The target was a polysaccharide biosynthesis protein from Chloroflexota, possibly a single domain of it.

Target sequence: MTEGKELRVLVILGEGGHTVEMIRLVDLLGPVYRYAYVVVKEESLSEQKIRIPGPIYRINRPQWKVEPRWKVALRYVRLTWQSMWILARARPQVILQSGPGLAVPLSLLGKLLGARVIYVENGARVRHPSLTGRIMYRFADLFFVQWPELQEHVFPNAIYAGMLHGGLGSSEKGDGA

Starting antibody Fv, with heavy (HC) and light (LC) chains each numbered sequentially: VH: QVQLVQSGAEVKKPGASVKVSCKASGYNILFGVIHWVRQAPGQGLEWIGKIDPILDVTHFNQKFEDRATLTVDRSTSTVYMELSSLRSEDTAVYYCAKLEGYALAYWGQGTTVTVSS VL: DIQMTQSPSSLSASVGDRVTITCRTSGNTSSFLAWYQQKPGKAPKLLIYNTNRLLDAVPSRFSGSGSGTDYTLTISSLQPEDFATYYCQHYYSSRLTFGGGTKVEIK

Co-folded model of the target and the binder:
Amino acid sequence: MTEGKELRVLVILGEGGHTVEMIRLVDLLGPVYRYAYVVVKEESLSEQKIRIPGPIYRINRPQWKVEPRWKVALRYVRLTWQSMWILARARPQVILQSGPGLAVPLSLLGKLLGARVIYVENGARVRHPSLTGRIMYRFADLFFVQWPELQEHVFPNAIYAGMLHGGLGSSEKGDGA
Amino acid sequence: QVQLVQSGAEVKKPGASVKVSCKASGYNILFGVIHWVRQAPGQGLEWIGKIDPILDVTHFNQKFEDRATLTVDRSTSTVYMELSSLRSEDTAVYYCAKLEGYALAYWGQGTTVTVSS
Amino acid sequence: DIQMTQSPSSLSASVGDRVTITCRTSGNTSSFLAWYQQKPGKAPKLLIYNTNRLLDAVPSRFSGSGSGTDYTLTISSLQPEDFATYYCQHYYSSRLTFGGGTKVEIK
């Protein structure tokens, strides 16, 4: 009866392929949820790809390059603080992400606050898992892989869901040739 | 190409339950939101509800909340719609349909459910 | 709750006629509206999404327009294969609502 009681979904947009995959997944799910997005402050292209509107929260990359360990530690403290702020504002019921590693603290804190964490291993990972995937395999409520080799040999409890990008079996240039 | 294949026609008595399956060919049904829509003979389309296998959520038209159940078997990539406490007015063709581009772009062939004494 | 009123409920037309079907919502919402065609014994077929966006395989004689509470489907020059029932569909939040349908019959 009451409009606006849509499920609150927080989508973590990483960089490059993570953003493309997550945007594709959101587009496939459609505008039926209350979406919010987490983007990396040091990268601006991800938010330009968003097609289904929602609040955008910004987070800093915890490690940019090889840096002294104390600087990396300070950046993780900042990341944790930013994650807590985002969770207090967005109050997500579901966190949807495919990495990269900056998504881990946000996802773990969110799970402690009662959010369901859904992880999709990046489609570039055919035989070898990502570090984020190894961590999230232990903690995600649902864990999806895009290649059967990962389910068979690395993540036996994962759900093989097929290719997110390969959903178009017919050519996008289906001009016949 | 995306095609949705549903289970075959069913004949049921009032008070029984029916369970209709929906499976995709050409892609894994788990990537996407599946909606269920029915159409009584000579009538219009009526939305029953949806299931999101990725987010593990369901949502129903208020009319069906008490009687409808949507489930997924992720190992077989099959979505199910169950309607309990059947009445004669539940006689209809039941469709599964896949959301894409903010609309129901792909439809199953339909499953005829007949409820009669 | 958003009600959908689709008019007319039926119409008779000849090949070549311009046909306009209207769909009106009970409240103004920023939502997506879609149009479907259904022939007897077949599943509905999506024609237009997002109020005015045609699928690639849909002939250009179909067009959609509207905003707020009033939406239209227009067939600029009716063809023999266009005799069918047409439905509008609105979604907002967690609801999908269909119009009552418009049967387009040969005159």

Every structure and outcome described here came from computer prediction, and none was measured in an assay.

## Step 1: HC Asp56Glu

HC Asp56Glu, in CDR-H2, scored far below the parent sequence and was dropped. The aspartate had rested against target Leu142 and made a backbone hydrogen bond to target Arg116, whereas the variant could not be placed reliably. Glutamate keeps the charge but adds a methylene, so the extra length may have been the problem.

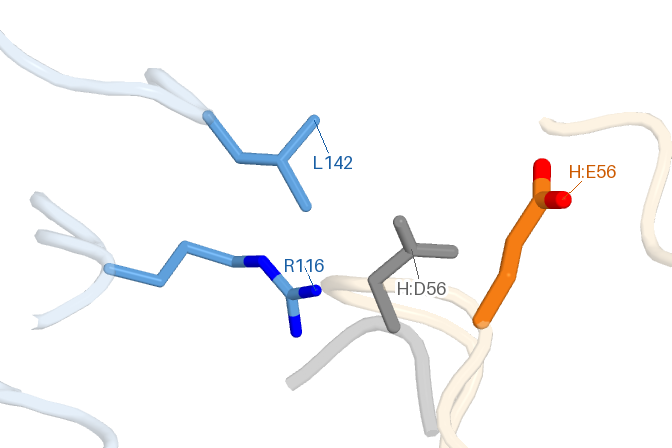
HC Asp56Glu laid onto the parent's pose near target Arg116 and Leu142, with the old side chain gray, the new one orange and target residues blue. Here and below, any dashes link polar atoms that lie close in one sampled model; the text follows the consensus of the predictions, so the two can differ.

## Step 2: HC Val57Trp + LC Phe32Tyr

HC Val57Trp + LC Phe32Tyr fell far below the parent sequence. HC Val57, in CDR-H2, had nestled against target Leu7 and Tyr33, and LC Phe32, in CDR-L1, against target Pro31. No dependable binding mode remained. The bulky indole may have crowded the valine's site, though the added tyrosine hydroxyl could also have contributed.

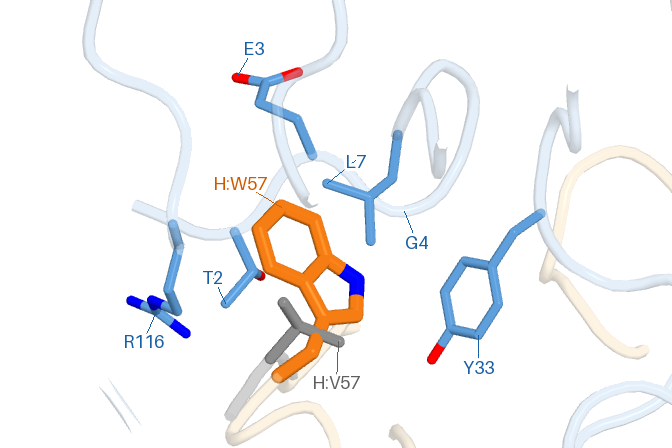
HC Val57Trp with nearby target residues, including Leu7, Tyr33 and Arg116.

## Step 3: HC Asp52Gly

With HC Asp52Gly, the design scored far below the parent sequence. This CDR-H2 aspartate had both touched and hydrogen-bonded to target Tyr33. Glycine offers no side chain for either role and makes a loop more flexible, which plausibly explains why the predicted complex became uncertain.

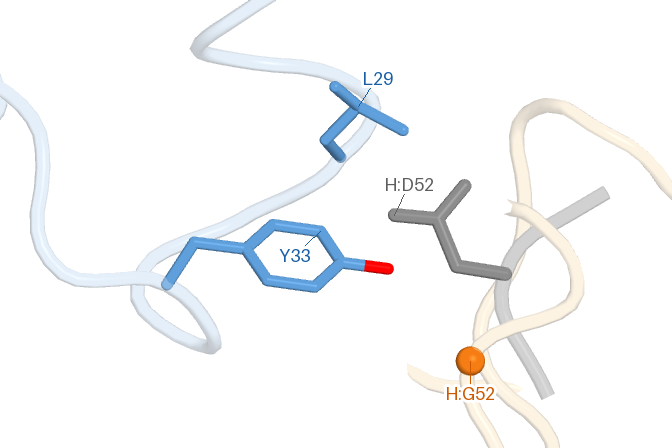
HC Asp52Gly beside target Leu29 and Tyr33.

## Step 4: HC Gly26Leu + HC Leu55Ala

HC Gly26Leu + HC Leu55Ala scored far below the parent sequence. HC Gly26, in CDR-H1, had no consistent contact. HC Leu55, in CDR-H2, had sat among target Leu29, Tyr33, Leu96 and Ile118, with a backbone hydrogen bond to Arg116. Alanine would leave that hydrophobic site underfilled, a likely reason the variant found no reliable placement, although replacing the glycine might also have strained CDR-H1.

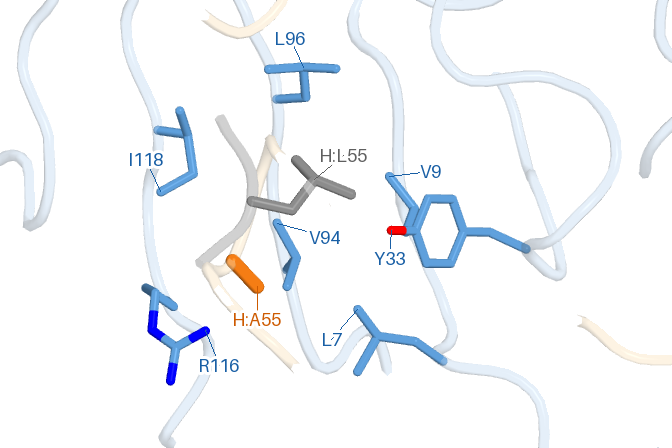
HC Leu55Ala laid onto the parent's pose, among target residues including Tyr33, Leu96, Arg116 and Ile118.

## Step 5: HC Val57Leu

On its own, HC Val57Leu landed far below the parent sequence. The valine's fit against target Leu7 and Tyr33 gave way to an unsettled prediction. Leucine is also hydrophobic, but it is longer and branches farther from the backbone. Together with the tryptophan in step 2, this suggested a site with little spare room.

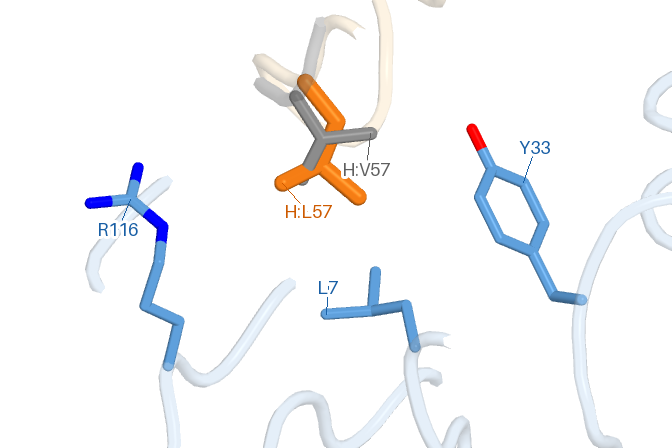
HC Val57Leu near target Leu7, Tyr33 and Arg116.

## Step 6: HC Leu30Asn + HC Asp52Glu

HC Leu30Asn + HC Asp52Glu scored far below the parent sequence, which therefore remained the starting design. HC Leu30, in CDR-H1, had only grazed target Phe144 and Ile159, while HC Asp52 had bonded to target Tyr33. The variant had no trustworthy placement. Taken with step 3, this hinted that the bond needed aspartate's exact reach, though putting polar asparagine near hydrophobic residues may have mattered too.

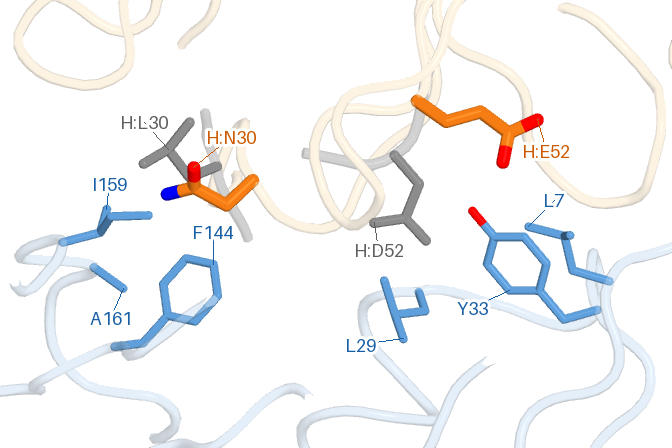
HC Leu30Asn + HC Asp52Glu with target residues including Tyr33, Phe144 and Ile159.

## Step 7: HC Phe31Trp + HC Glu100Ser

HC Phe31Trp + HC Glu100Ser scored far above the parent sequence and replaced it. In CDR-H1, the phenylalanine had lain against target Ala161, Gly162 and Leu164. Tryptophan kept Ala161 and Leu164, reached Leu25 and Val120, and hydrogen-bonded to the backbone of Ala161 and Gly162. An indole suits such a site because it combines a broad hydrophobic face with an NH donor.

In CDR-H3, HC Glu100 had lacked a regular partner, but serine hydrogen-bonded to target Glu172, perhaps also relieving repulsion between two acids. HC Ile54 gained contact with target Leu29. Neither substitution was tested alone, so the credit belonged to the pair.

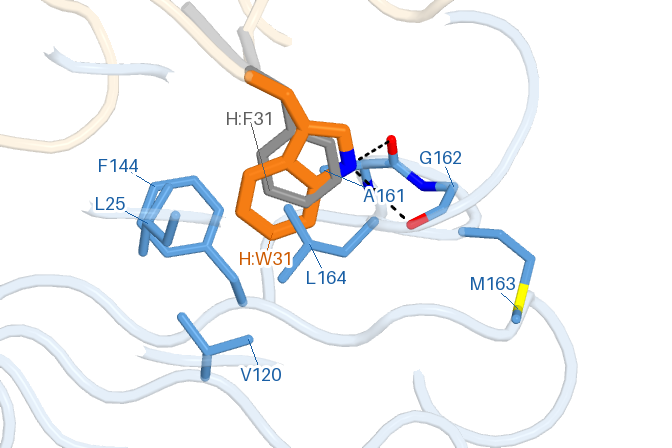
HC Phe31Trp among target residues including Leu25, Val120, Ala161, Gly162 and Leu164.

## Step 8: LC Ser93Gly

LC Ser93Gly, in CDR-L3, came out above the parent sequence and was carried forward. Serine had brushed target Gly4 and Glu6, and glycine brushed Glu6, Pro31 and Val32. Elsewhere, HC Leu30 gained target Ala161 and HC Leu55 lost target Leu7. These small changes did not clearly explain the gain, but glycine may have let the loop settle closer to the target.

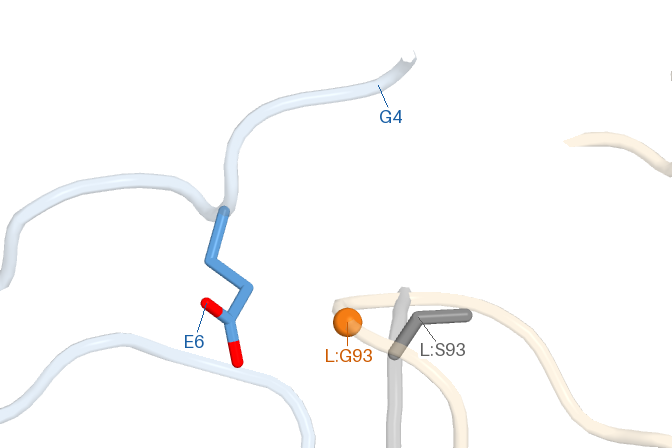
LC Ser93Gly near target Gly4 and Glu6.

## Step 9: HC Ile54Leu

HC Ile54Leu, in CDR-H2, scored below the parent sequence and was set aside. Isoleucine had contacted target Leu25 and Leu29, while leucine contacted Leu25 and Phe144 as the antibody shifted. HC Trp31 lost target Phe144, HC Leu30 gained it, and HC Lys50 gained target Tyr33. This exchange of contacts gave no obvious cause, although the two isomers differ in branching, so shape probably mattered.

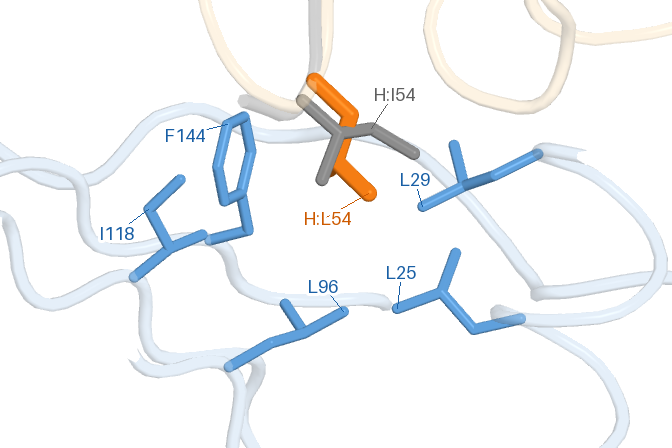
HC Ile54Leu among target Leu25, Leu29, Leu96, Ile118 and Phe144.

## Step 10: HC Leu99Glu

HC Leu99Glu, in CDR-H3, put the design far below the parent sequence. Leucine had rested on target Gly30, and with glutamate no convincing complex emerged. A carboxylate is costly to bury beside target Leu28 and Leu29, and nearby Asp27 may have repelled it.

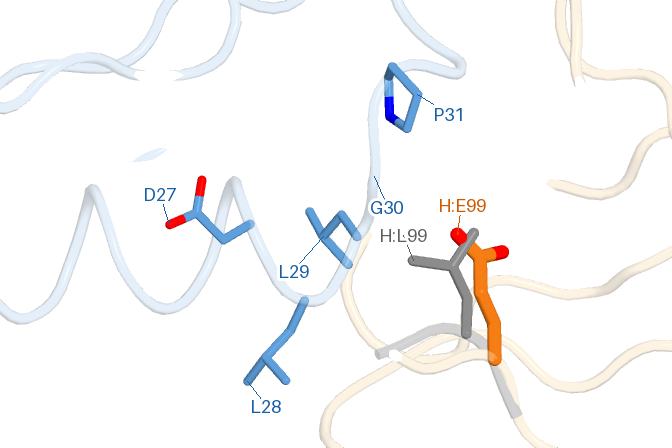
HC Leu99Glu beside the target stretch from Asp27 to Pro31.

## Step 11: HC Lys98Pro + HC Leu99Tyr

HC Lys98Pro + HC Leu99Tyr scored above the parent sequence and became the new parent. At the base of CDR-H3, lysine had only skimmed target Leu28, whereas proline met target Leu168. Tyrosine extended the leucine's contact with target Gly30 across Leu28, Leu29 and Pro31, where a helix gives way to a loop.

The antibody shifted, bringing HC Tyr27 and HC Ser100 onto target Leu168 and HC Trp31 onto target Met163. In exchange, HC Asn28 lost its packing on target Ala161, HC Trp31 lost target Phe144, and HC Leu55 lost target Leu29. The broad ring and the nonpolar proline plausibly covered more hydrophobic surface, but their contributions could not be separated.

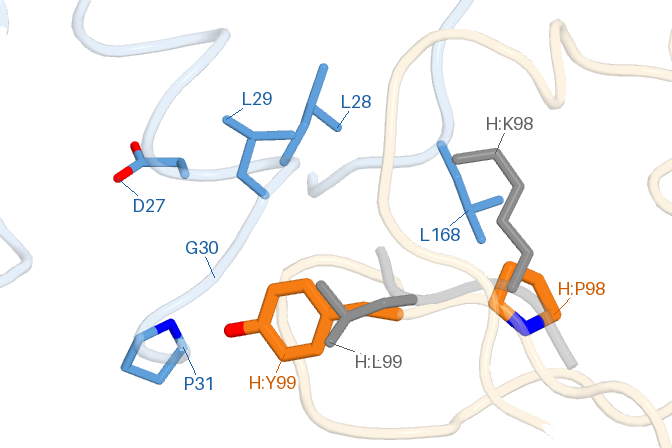
HC Lys98Pro + HC Leu99Tyr with target Asp27 to Pro31 and Leu168.

## Step 12: HC Tyr27Lys + HC Leu30Phe

HC Tyr27Lys + HC Leu30Phe, both in CDR-H1, scored about level with the parent sequence and was not kept. Tyrosine had covered target Gly167 and Leu168, while lysine kept Leu168 and formed a salt bridge with Glu172. Phenylalanine touched target Ala161 as leucine had, and HC Ser100 lost target Leu168. The new charge pair may simply have offset the lost packing.

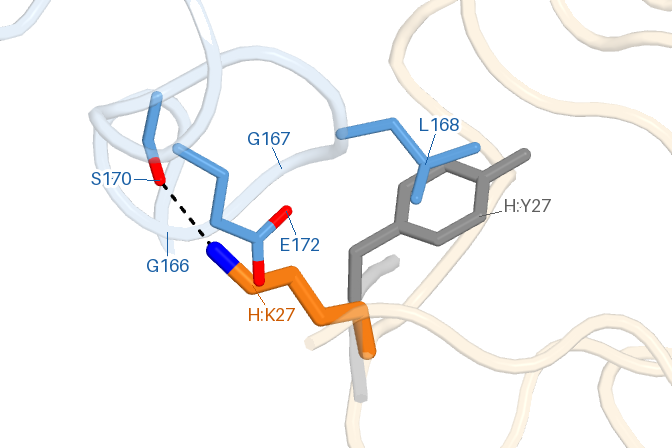
HC Tyr27Lys near target residues including Gly167, Leu168 and Glu172.

## Step 13: HC Gly101Lys

HC Gly101Lys, in CDR-H3, scored neither clearly above nor below the parent sequence, which stayed in place. Glycine had made glancing contact with target Asp27, and lysine did likewise with Asp27 and Gly169. No salt bridge appeared, suggesting that the long side chain remained mostly in solvent.

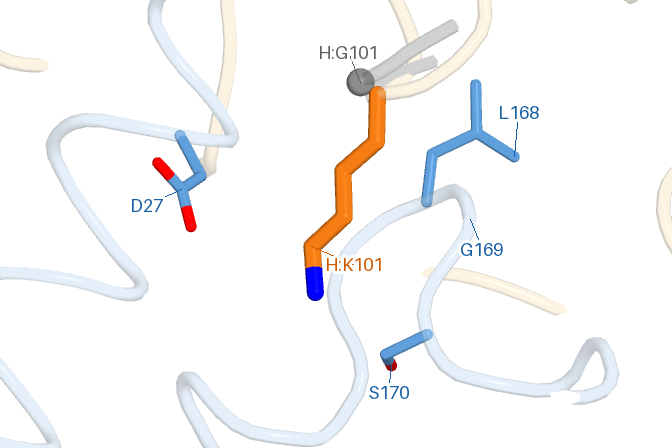
HC Gly101Lys near target Asp27, Leu168, Gly169 and Ser170.

## Step 14: HC Lys50Ser + LC Gly27Asp

HC Lys50Ser + LC Gly27Asp roughly matched the parent sequence and was not adopted. The CDR-H2 lysine had leaned on target Val32, and the CDR-L1 glycine had just reached target Met1. Neither replacement held a lasting contact, and HC Asp52 stopped packing against target Tyr33. These particular contacts appeared to contribute little.

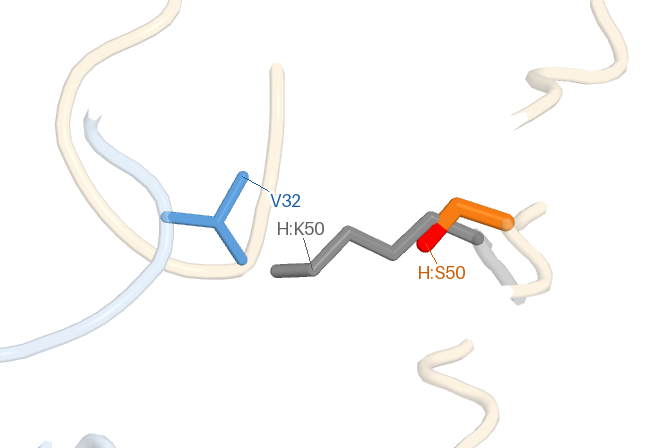
HC Lys50Ser beside target Val32.

## Step 15: HC Trp31Phe + HC Tyr99Met

HC Trp31Phe + HC Tyr99Met scored far below the parent sequence and was discarded. Tryptophan had contacted target Leu25, Val120, Ala161, Met163 and Leu164 and bonded to the backbone from Ala161 to Met163. Tyrosine had spanned target Leu28 to Pro31. The variant could not be positioned with confidence. Phenylalanine lacks the indole NH, and methionine lacks a flat ring. Since HC Phe31 had supported a defined complex in the starting design, the loss may have reflected weakening both sites together.

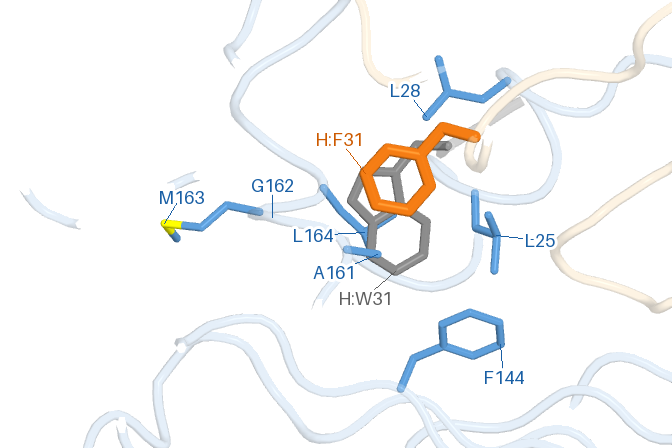
HC Trp31Phe among target residues including Leu25 and Ala161 to Leu164.

## The resulting design

The best design was the one from step 11, carrying HC Phe31Trp + HC Lys98Pro + HC Leu99Tyr + HC Glu100Ser + LC Ser93Gly. It scored far above the starting design and had a confidently predicted interface.

Final sequence: VH: QVQLVQSGAEVKKPGASVKVSCKASGYNILWGVIHWVRQAPGQGLEWIGKIDPILDVTHFNQKFEDRATLTVDRSTSTVYMELSSLRSEDTAVYYCAPYSGYALAYWGQGTTVTVSS VL: DIQMTQSPSSLSASVGDRVTITCRTSGNTSSFLAWYQQKPGKAPKLLIYNTNRLLDAVPSRFSGSGSGTDYTLTISSLQPEDFATYYCQHYYGSRLTFGGGTKVEIK

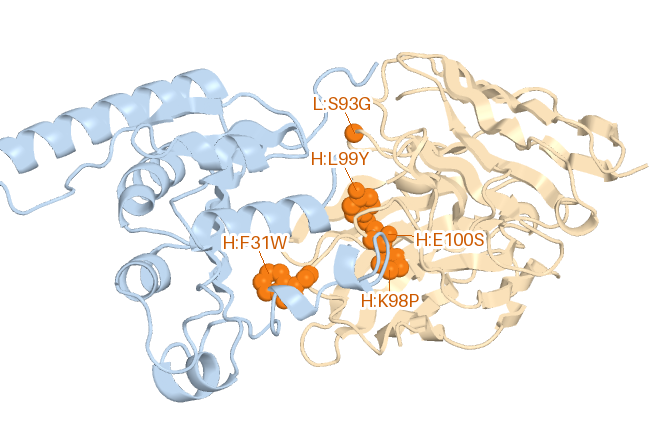
The whole final complex, with the target pale blue, the binder pale orange and side chains that differ from the start shown as orange spheres.

## What the target wanted

The predictions favored two aromatic anchors, each introduced alongside another substitution. Tryptophan at HC 31 joined hydrophobic packing around target Leu25, Val120 and Leu164 with hydrogen bonds to the Ala161 to Met163 backbone. Tyrosine at HC 99 covered target Leu28 to Pro31. Beside it, HC Pro98 and HC Ser100 helped enclose target Leu168, along with HC Val2, Tyr27 and Tyr106.

In CDR-H2, the predictions favored the original shapes: HC Asp52 bonded to target Tyr33, branched HC Ile54 against target Leu25 and Phe144, HC Leu55 against target Leu96 and Ile118, short HC Asp56, and compact HC Val57 against target Leu7 and Tyr33. On the light chain they favored glycine at LC 93, whose backbone bonded to that of target Pro31 in the final model.

The changes to avoid, by these predictions, were an acid at HC 99, larger side chains at HC 56 or 57, replacing HC Asp52, and giving up both aromatic anchors. Trimming HC Leu55 was also suspect. HC 27, 50 and 101 and LC 27 tolerated the substitutions tried, but adding charge at this rim brought no predicted gain.